Designing a nanobody against an Rrf2 family regulator

The target is an Rrf2 family transcriptional regulator from Bacteroidota.

Target sequence: MFSKTFGYALRAATHVAIHGKDGKKVGLQELSQSLDIPHHFLGKIMQDLVRHGILDSIKGPSGGFYANNATDGTPVLDILKITDGSLIFSQCALGIKRCNAANPCPLHNDFAVCRDGMLQALSEKTIGMLAAQVESGDAYLAR

Starting nanobody, numbered sequentially along the chain: QVQLQESGGGLVQAGGSLRLSCAASGNISSIGSMGWYRQAPGKEREFVAAIARDGLTAYADSVKGRFTISRDNAKNTVYLQMNSLKPEDTAVYYCASLASGYWGQGTQVTVSS

Folding the sequences together gives this model.
């Protein structure tokens, strides 16, 4: 349903929210290894998260990524917007570009209910809430 | 088209307590996580706490153990119970609908030593 990039970005942001606090920083190699995410994808993903103000970074050999004052309050939906763009909010079940409420395909209303329900669920959670669930052992970022 | 109205701010001595309220009106069904941010003079606005409709919460590290966020979905109201207040908690506190970007007007909290 959502892109692989979204899954990687959300897992990486949540990992940094847990481990990139109190002066600690998380490096790209640590993220790749800990989360089993291809190193090539992570570089671009982390740059996008920093560019959008979700995380901060410091360059150099002792540098890395860390949480800022916005990280814990960032809705999961904001990560999806960064990785998958705004078209996910209006996607047609049949792939018809002209499909909308004024010109519906046969599945438009049914798909809209399911899509809106998923987007609502992603709007209910923040990175900080996911971090808390992972820290308590109620959820996982990797196997 | 959601309106958020904060109340409960004021002046309190260090060690004291205050309870903030945020009443939501308008298109209530579209409100996701609600929460609180604060901004002290000359500082950037910072996250304080958030609560989902199902009750899952998150807190900034600086307020964990002292502040409790709660939600009454029937009243469309979110509360922030602030205990063991410190002078560094002095700020304008803003209610927000986090994903939707709606903000209240803010309520001043002043903690005197």
């Amino acid at each position: 349903m959502f892109s692989k990039t979204f899954g990687y970005a959300l897992r990486a942001a949540t990992h940094v929210a847990i481990h990139g606090k109190d002066g600690k920083k998380v490096g790209l190699q640590e993220l790749s290894q800990s989360l089993d995410i291809p190193h090539h994808f992570l570089g671009k993903i982390m740059q996008d998260l920093v560019r959008h103000g979700i995380l901060d970074s410091i360059k150099g050999p002792s540098g890395g990524f860390y949480a800022n004052n916005a990280t814990d309050g960032t809705p999961v939906l904001d990560i999806l917007k960064i990785t998958d763009g705004s078209l996910i909010f209006s996607q047609c079940a049949l792939g018809i570009k002209r499909c909308n409420a004024a010109n519906p395909c046969p599945l438009h209303n049914d798909f809209a209910v399911c899509r809106d329900g998923m987007l609502q669920a992603l709007s209910e959670k923040t990175i900080g809430m996911l971090a808390a669930q992972v820290e308590s052992g109620d959820a996982y970022l990797a196997r | 088209q959601v309106q958020l109205q904060e109340s409960g701010g004021g002046l309190v001595q260090a060690g004291g307590s205050l309870r903030l309220s945020c009443a939501a009106s308008g298109n209530i069904s579209s409100i996701g996580s609600m929460g609180w941010y604060r901004q002290a003079p000359g500082k950037e606005r910072e996250f304080v706490a958030a609560i989902a409709r199902d009750g899952l919460t998150a807190y900034a590290d600086s307020v964990k153990g002292r502040f409790t966020i709660s939600r009454d979905n029937a009243k469309n109201t979110v509360y922030l119970q602030m205990n063991s207040l410190k002078p560094e908690d002095t700020a304008v506190y803003y209610c927000a609908s986090l994903a939707s970007g709606y903000w209240g007007q803010g309520t001043q909290v002043t903690v005197s030593s």

All structures and binding effects described here are computed predictions, and none has been measured.

The first trial makes R53D in the nanobody's CDR2 and A99D in CDR3. It scores far below the starting design, which remains the template, the best design so far. Binder Arg53 had a salt bridge and a backbone hydrogen bond to target Glu124, while Ala99 rested against target Pro75 and Ser123. The variant cannot be placed reliably, perhaps because Asp53 repels the glutamate and Asp99 brings charge against a nonpolar proline.

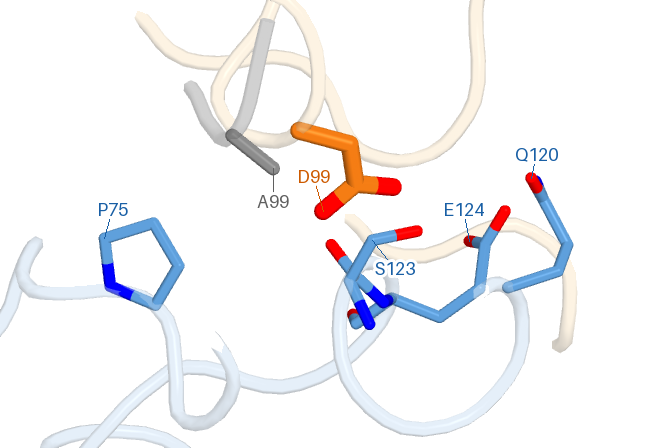
A99D laid onto the template's pose, with the old side chain gray, the new one orange, and target Pro75, Gln120, Ser123 and Glu124 blue. Throughout, dashed lines are the polar contacts of just the one model drawn; only those that persist from model to model count as bonds in the text.

Next come G32K and S33H in CDR1, and predicted affinity decreases sharply. Binder Gly32 grazed target Gln120 and Glu124, and Ser33 hydrogen bonded to that glutamate's backbone. No dependable binding mode emerges, suggesting that one or both larger side chains crowd this close approach.

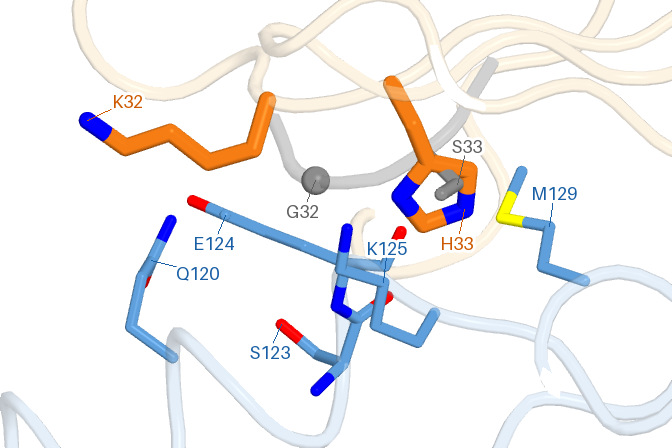
S33H and G32K near target Gln120, Ser123 and Glu124.

S29V in CDR1 with D54W in CDR2 is predicted to be very damaging. Binder Ser29 only brushed target Gln120, but Asp54 formed a salt bridge with target Lys125. Tryptophan cannot supply that charge, which may be why the variant's placement is uncertain.

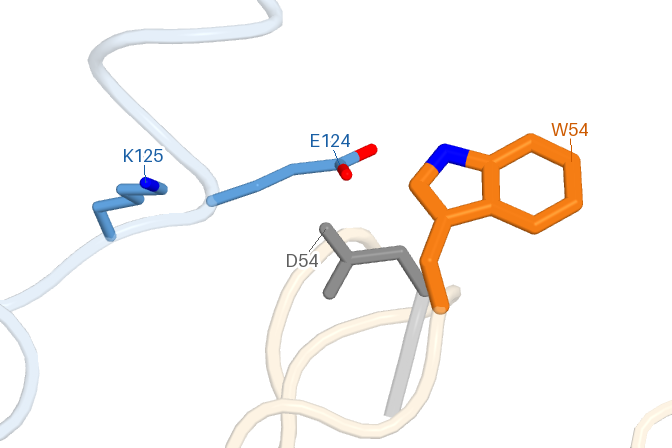
D54W beside target Glu124 and Lys125.

With G32Y and A99P, the modelled interaction gets weaker. Binder Tyr32 gains packing against target Gln120, Ser123 and Glu124, while Pro99 keeps target Ser123 but loses Pro75. Binder Arg53 also loses its backbone hydrogen bond, and Leu98 leaves target Gly73. The added aromatic surface apparently does not repay these losses.

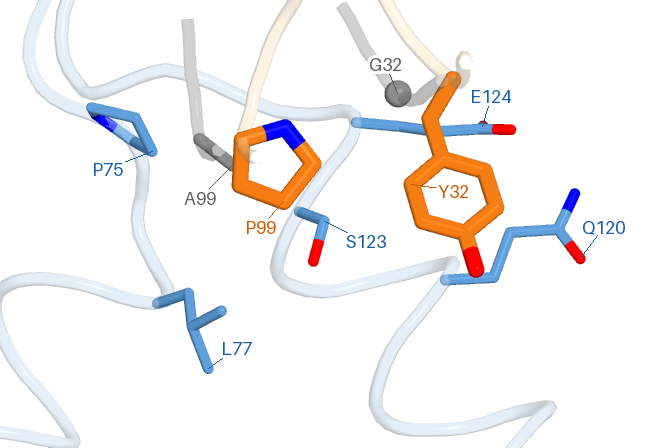
A99P and G32Y with target Pro75, Gln120, Ser123 and Glu124.

The pairing of S33W with L56F in CDR2 scores far below the template. Binder Leu56 lay across target Lys125, Met129 and Gln133, and Ser33 sat close to the target backbone. The new contacts cannot be trusted, but phenylalanine preserves leucine's hydrophobic character, so the bulky tryptophan seems the likelier problem.

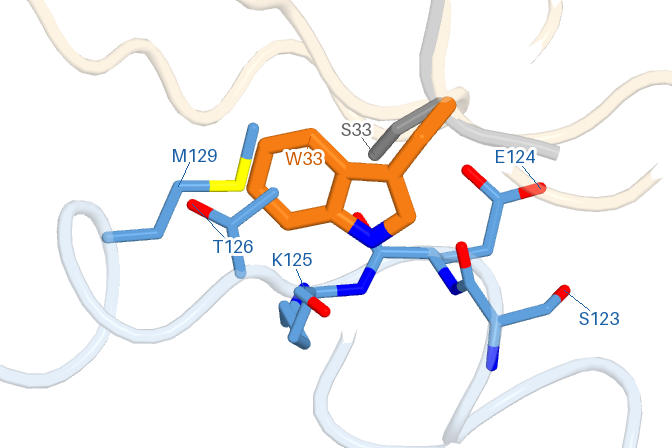
S33W laid onto the template's pose near target Ser123, Glu124 and Met129.

The next trial combines S33A and R53K, and predicted affinity increases. Binder Ala33 gives up serine's hydrogen bond to target Glu124, nestles against that residue instead, and forms a backbone-to-backbone hydrogen bond with target Ser123. Binder Lys53 keeps the backbone hydrogen bond to target Glu124 without the salt bridge. A small methyl group may let the main chains meet more closely, although neither replacement is tested alone. Both enter the template.

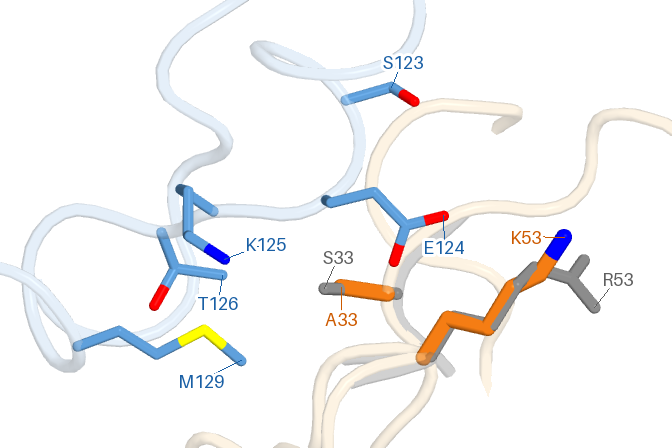
S33A and R53K beside target Ser123, Glu124 and Lys125.

A52F in CDR2 with A99L is far inferior to this new template by the score. Binder Ala52 fitted against target Glu124 and Met129, as Ala99 did against target Pro75 and Ser123. The variant finds no convincing position, so these sites may lack room for larger hydrophobic groups.

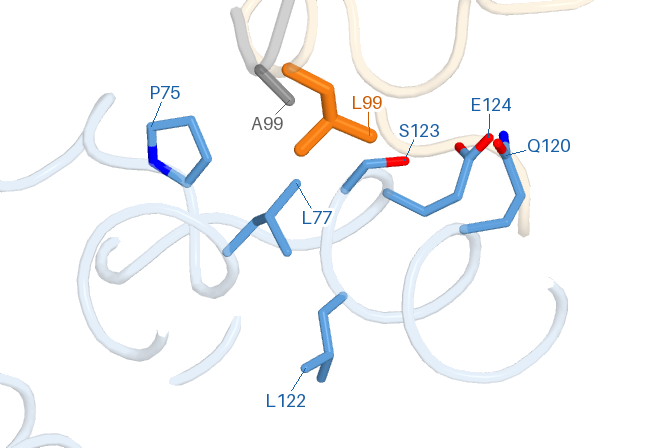
A99L laid onto the template's pose near target Pro75, Leu77 and Ser123.

Combining A50Y in CDR2 with A99E makes the modelled interaction much weaker. Binder Ala50 made only glancing contact with target Thr126 and Met129, but that need not mean a ring will fit. With the complex unresolved, crowding by tyrosine and glutamate's charge beside target Pro75 are both plausible causes.

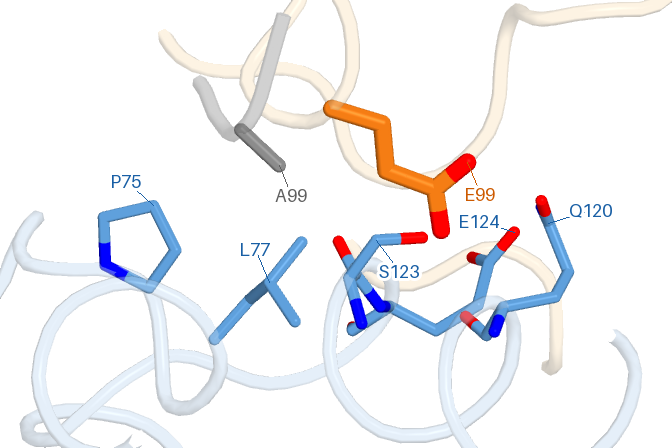
A99E laid onto the template's pose near target Pro75, Ser123 and Glu124.

L98R and A99L, neighbours in CDR3, are predicted to be strongly damaging. Where binder Leu98 touched target Gly73, Arg98 meets target Pro75 and forms a salt bridge with target Asp78. Binder Leu99 retains target Ser123 but loses Pro75. The loop's original fit seems to be worth more than a new charge pair.

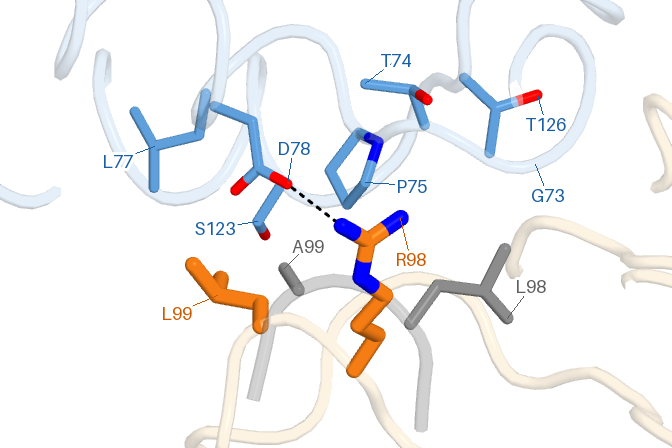
L98R and A99L with target Gly73, Pro75, Asp78 and Ser123.

I51V in CDR2 with L98Y scores far below the template. Binder Val51 skims target Met129 just as isoleucine did, while Tyr98 trades target Gly73 for Pro75 and Thr126. Binder Ala33 loses its backbone bond, and framework Glu46 and Phe47 lose their respective packing and backbone bond with target Asn69. Binder Asp61 gains packing against target Lys21 but approaches the like-charged target Asp72. Such scattered changes suggest that the whole nanobody shifts.

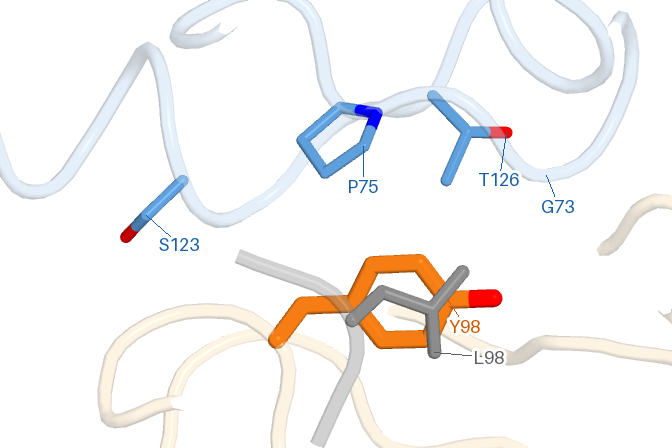
L98Y among target Gly73, Pro75, Ser123 and Thr126.

K53R with L56G is predicted to be tolerated, scoring about level with the template, which stays unchanged. Binder Arg53 regains the salt bridge to target Glu124, while Gly56 reduces leucine's broad contact to a faint one with target Met129. The effects may cancel, or both may be small.

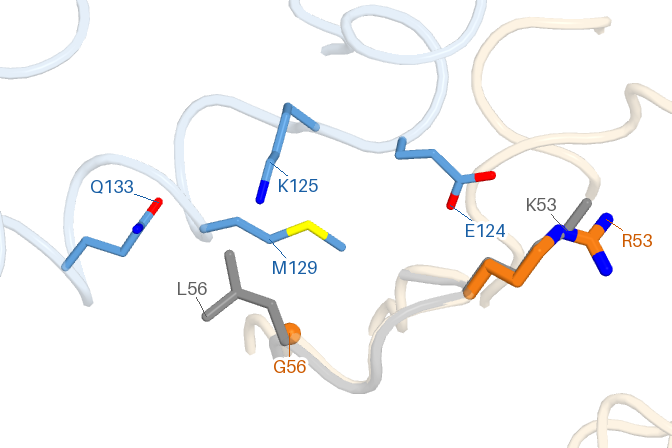
L56G and K53R with target Glu124, Lys125, Met129 and Gln133.

With A33S and A99D, predicted affinity decreases steeply. The replaced alanines both contacted target Ser123, and the variant has no reliable placement. Since the starting design accommodated Ser33, suspicion falls mainly on binder Asp99, whose charge would be costly to bury beside target Pro75.

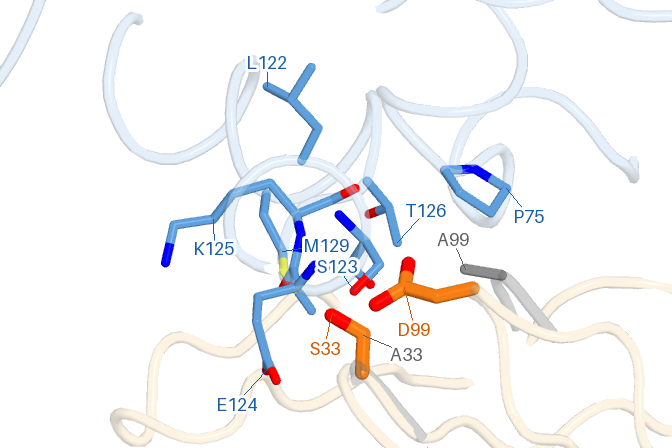
A99D and A33S laid onto the template's pose near target Pro75, Ser123 and Glu124.

I31L in CDR1 with S100K in CDR3 is predicted to be advantageous, and both join the template. Binder Ile31 brushed target Gln120, whereas Leu31 has no persistent target contact, and neither does serine or lysine at position 100. The contacts do not explain this gain.

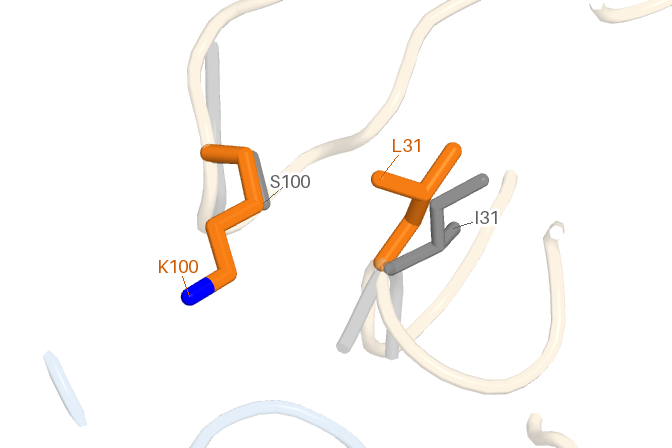
I31L and S100K, with no target residue close enough to be drawn.

The trial of A33H and L98M scores far below the updated template. Binder Ala33 supplied the backbone bond to target Ser123, and Leu98 leaned on target Gly73. As in the earlier trial containing His33, no clear binding mode appears, which hints that the ring is too large, though methionine may contribute.

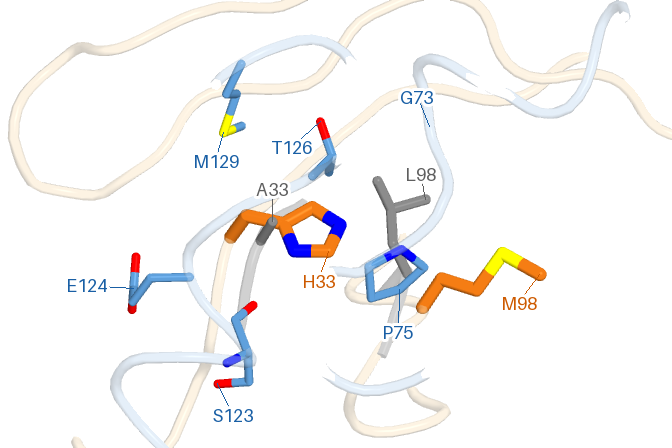
A33H and L98M with target Gly73, Pro75, Ser123 and Glu124.

A52F and T57I, both in CDR2, make the modelled interaction far weaker. Binder Thr57 hardly reached target Met129, while Ala52 sat snugly against it and target Glu124. The variant's geometry is uncertain, but another poor result with Phe52 points toward limited space there.

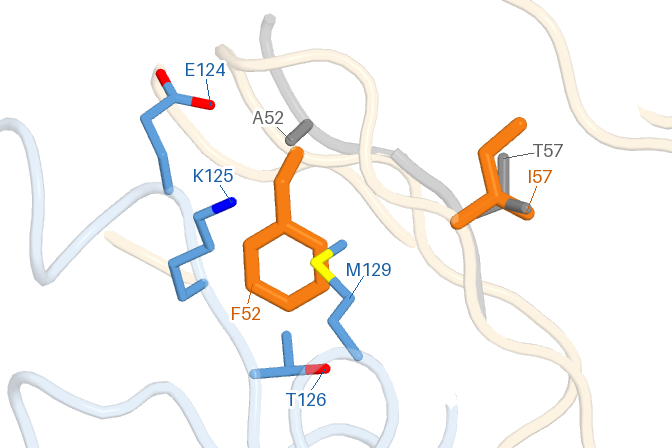
A52F and T57I laid onto the template's pose near target Glu124 and Met129.

A52L with L98E is much inferior by the score, and its contacts cannot be assigned with confidence. Leucine may overfill alanine's place beside target Glu124 and Met129, while glutamate puts a charge where a nonpolar side chain met target Gly73.

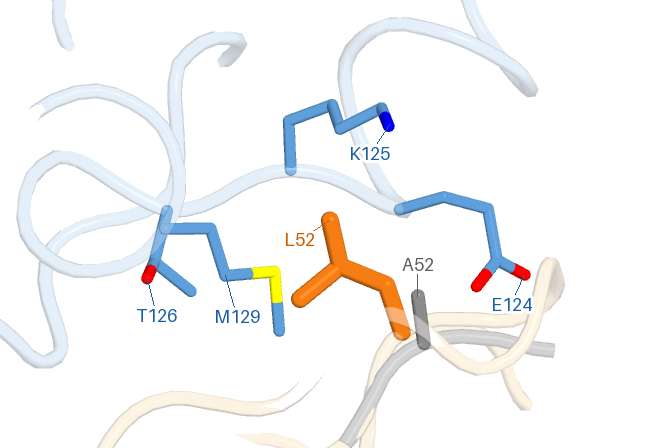
A52L laid onto the template's pose near target Glu124, Lys125 and Met129.

A33K with A50L is predicted to be severely damaging. Binder Ala33 lay against target Ser123 and Glu124, and Ala50 just reached target Thr126 and Met129. The variant has no well-defined position, possibly because longer side chains hold the two surfaces apart.

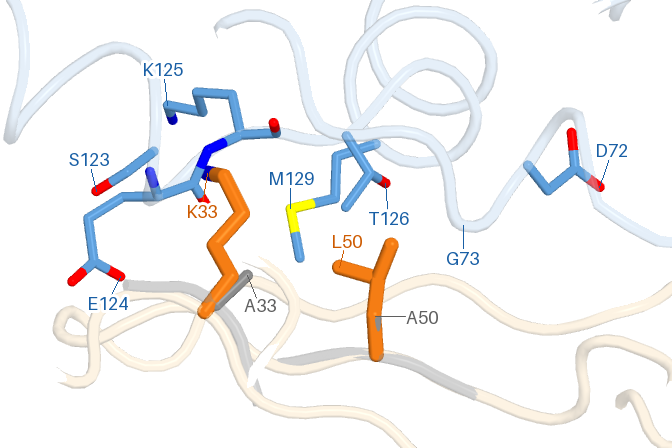
A33K and A50L laid onto the template's pose near target Ser123, Glu124, Thr126 and Met129.

With S30P in CDR1 and G55T in CDR2, predicted affinity decreases greatly. Binder Pro30 meets target Gln120 more fully than serine did, position 55 still has no lasting target contact, and Ala52 loses its packing against target Glu124. These modest changes hardly explain the drop, though adding proline and removing glycine could both distort the loops.

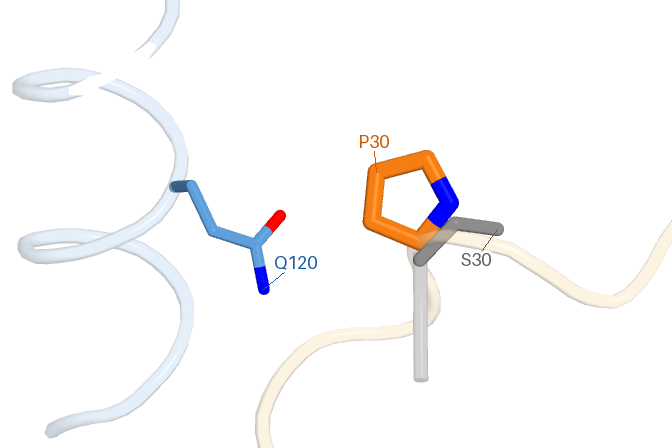
S30P beside target Gln120.

The best design overall carries I31L, S33A, R53K and S100K. It scores far above the starting nanobody, and its interface is predicted with confidence.

Final sequence: QVQLQESGGGLVQAGGSLRLSCAASGNISSLGAMGWYRQAPGKEREFVAAIAKDGLTAYADSVKGRFTISRDNAKNTVYLQMNSLKPEDTAVYYCASLAKGYWGQGTQVTVSS

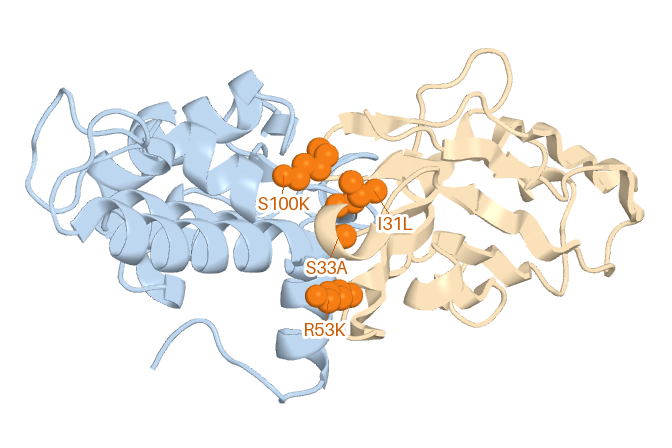
The whole final complex, with the target pale blue, the binder pale orange, and side chains that differ from the start as orange spheres.

Against this target, the predictions favor a close fit built on small side chains. Binder Ala33 bonds backbone to backbone with target Ser123, Ala52 meets target Glu124 and Met129, and Ala99 meets target Pro75 and Ser123. Every trial that enlarges one of these alanines, or binder Ala50, scores lower, although paired replacements leave individual blame uncertain.

Around that core, binder Leu98 against target Gly73 is favored over the charged, aromatic and methionine variants tried. Binder Leu56 and Ala58 cover target Met129, though losing the leucine is tolerated alongside K53R. Position 53 appears to suit lysine or arginine, either keeping a backbone hydrogen bond to target Glu124. The unaltered framework contributes too, with Glu46 and Phe47 at target Asn69 and Asp61 forming a salt bridge with target Lys21.

The predictions also favor keeping the binder's Leu31 and Lys100 together, despite their lack of steady target contacts. They argue against bulk at the alanines, acidic residues at positions 53, 98 and 99, and new side-chain contacts that come at the expense of backbone hydrogen bonds.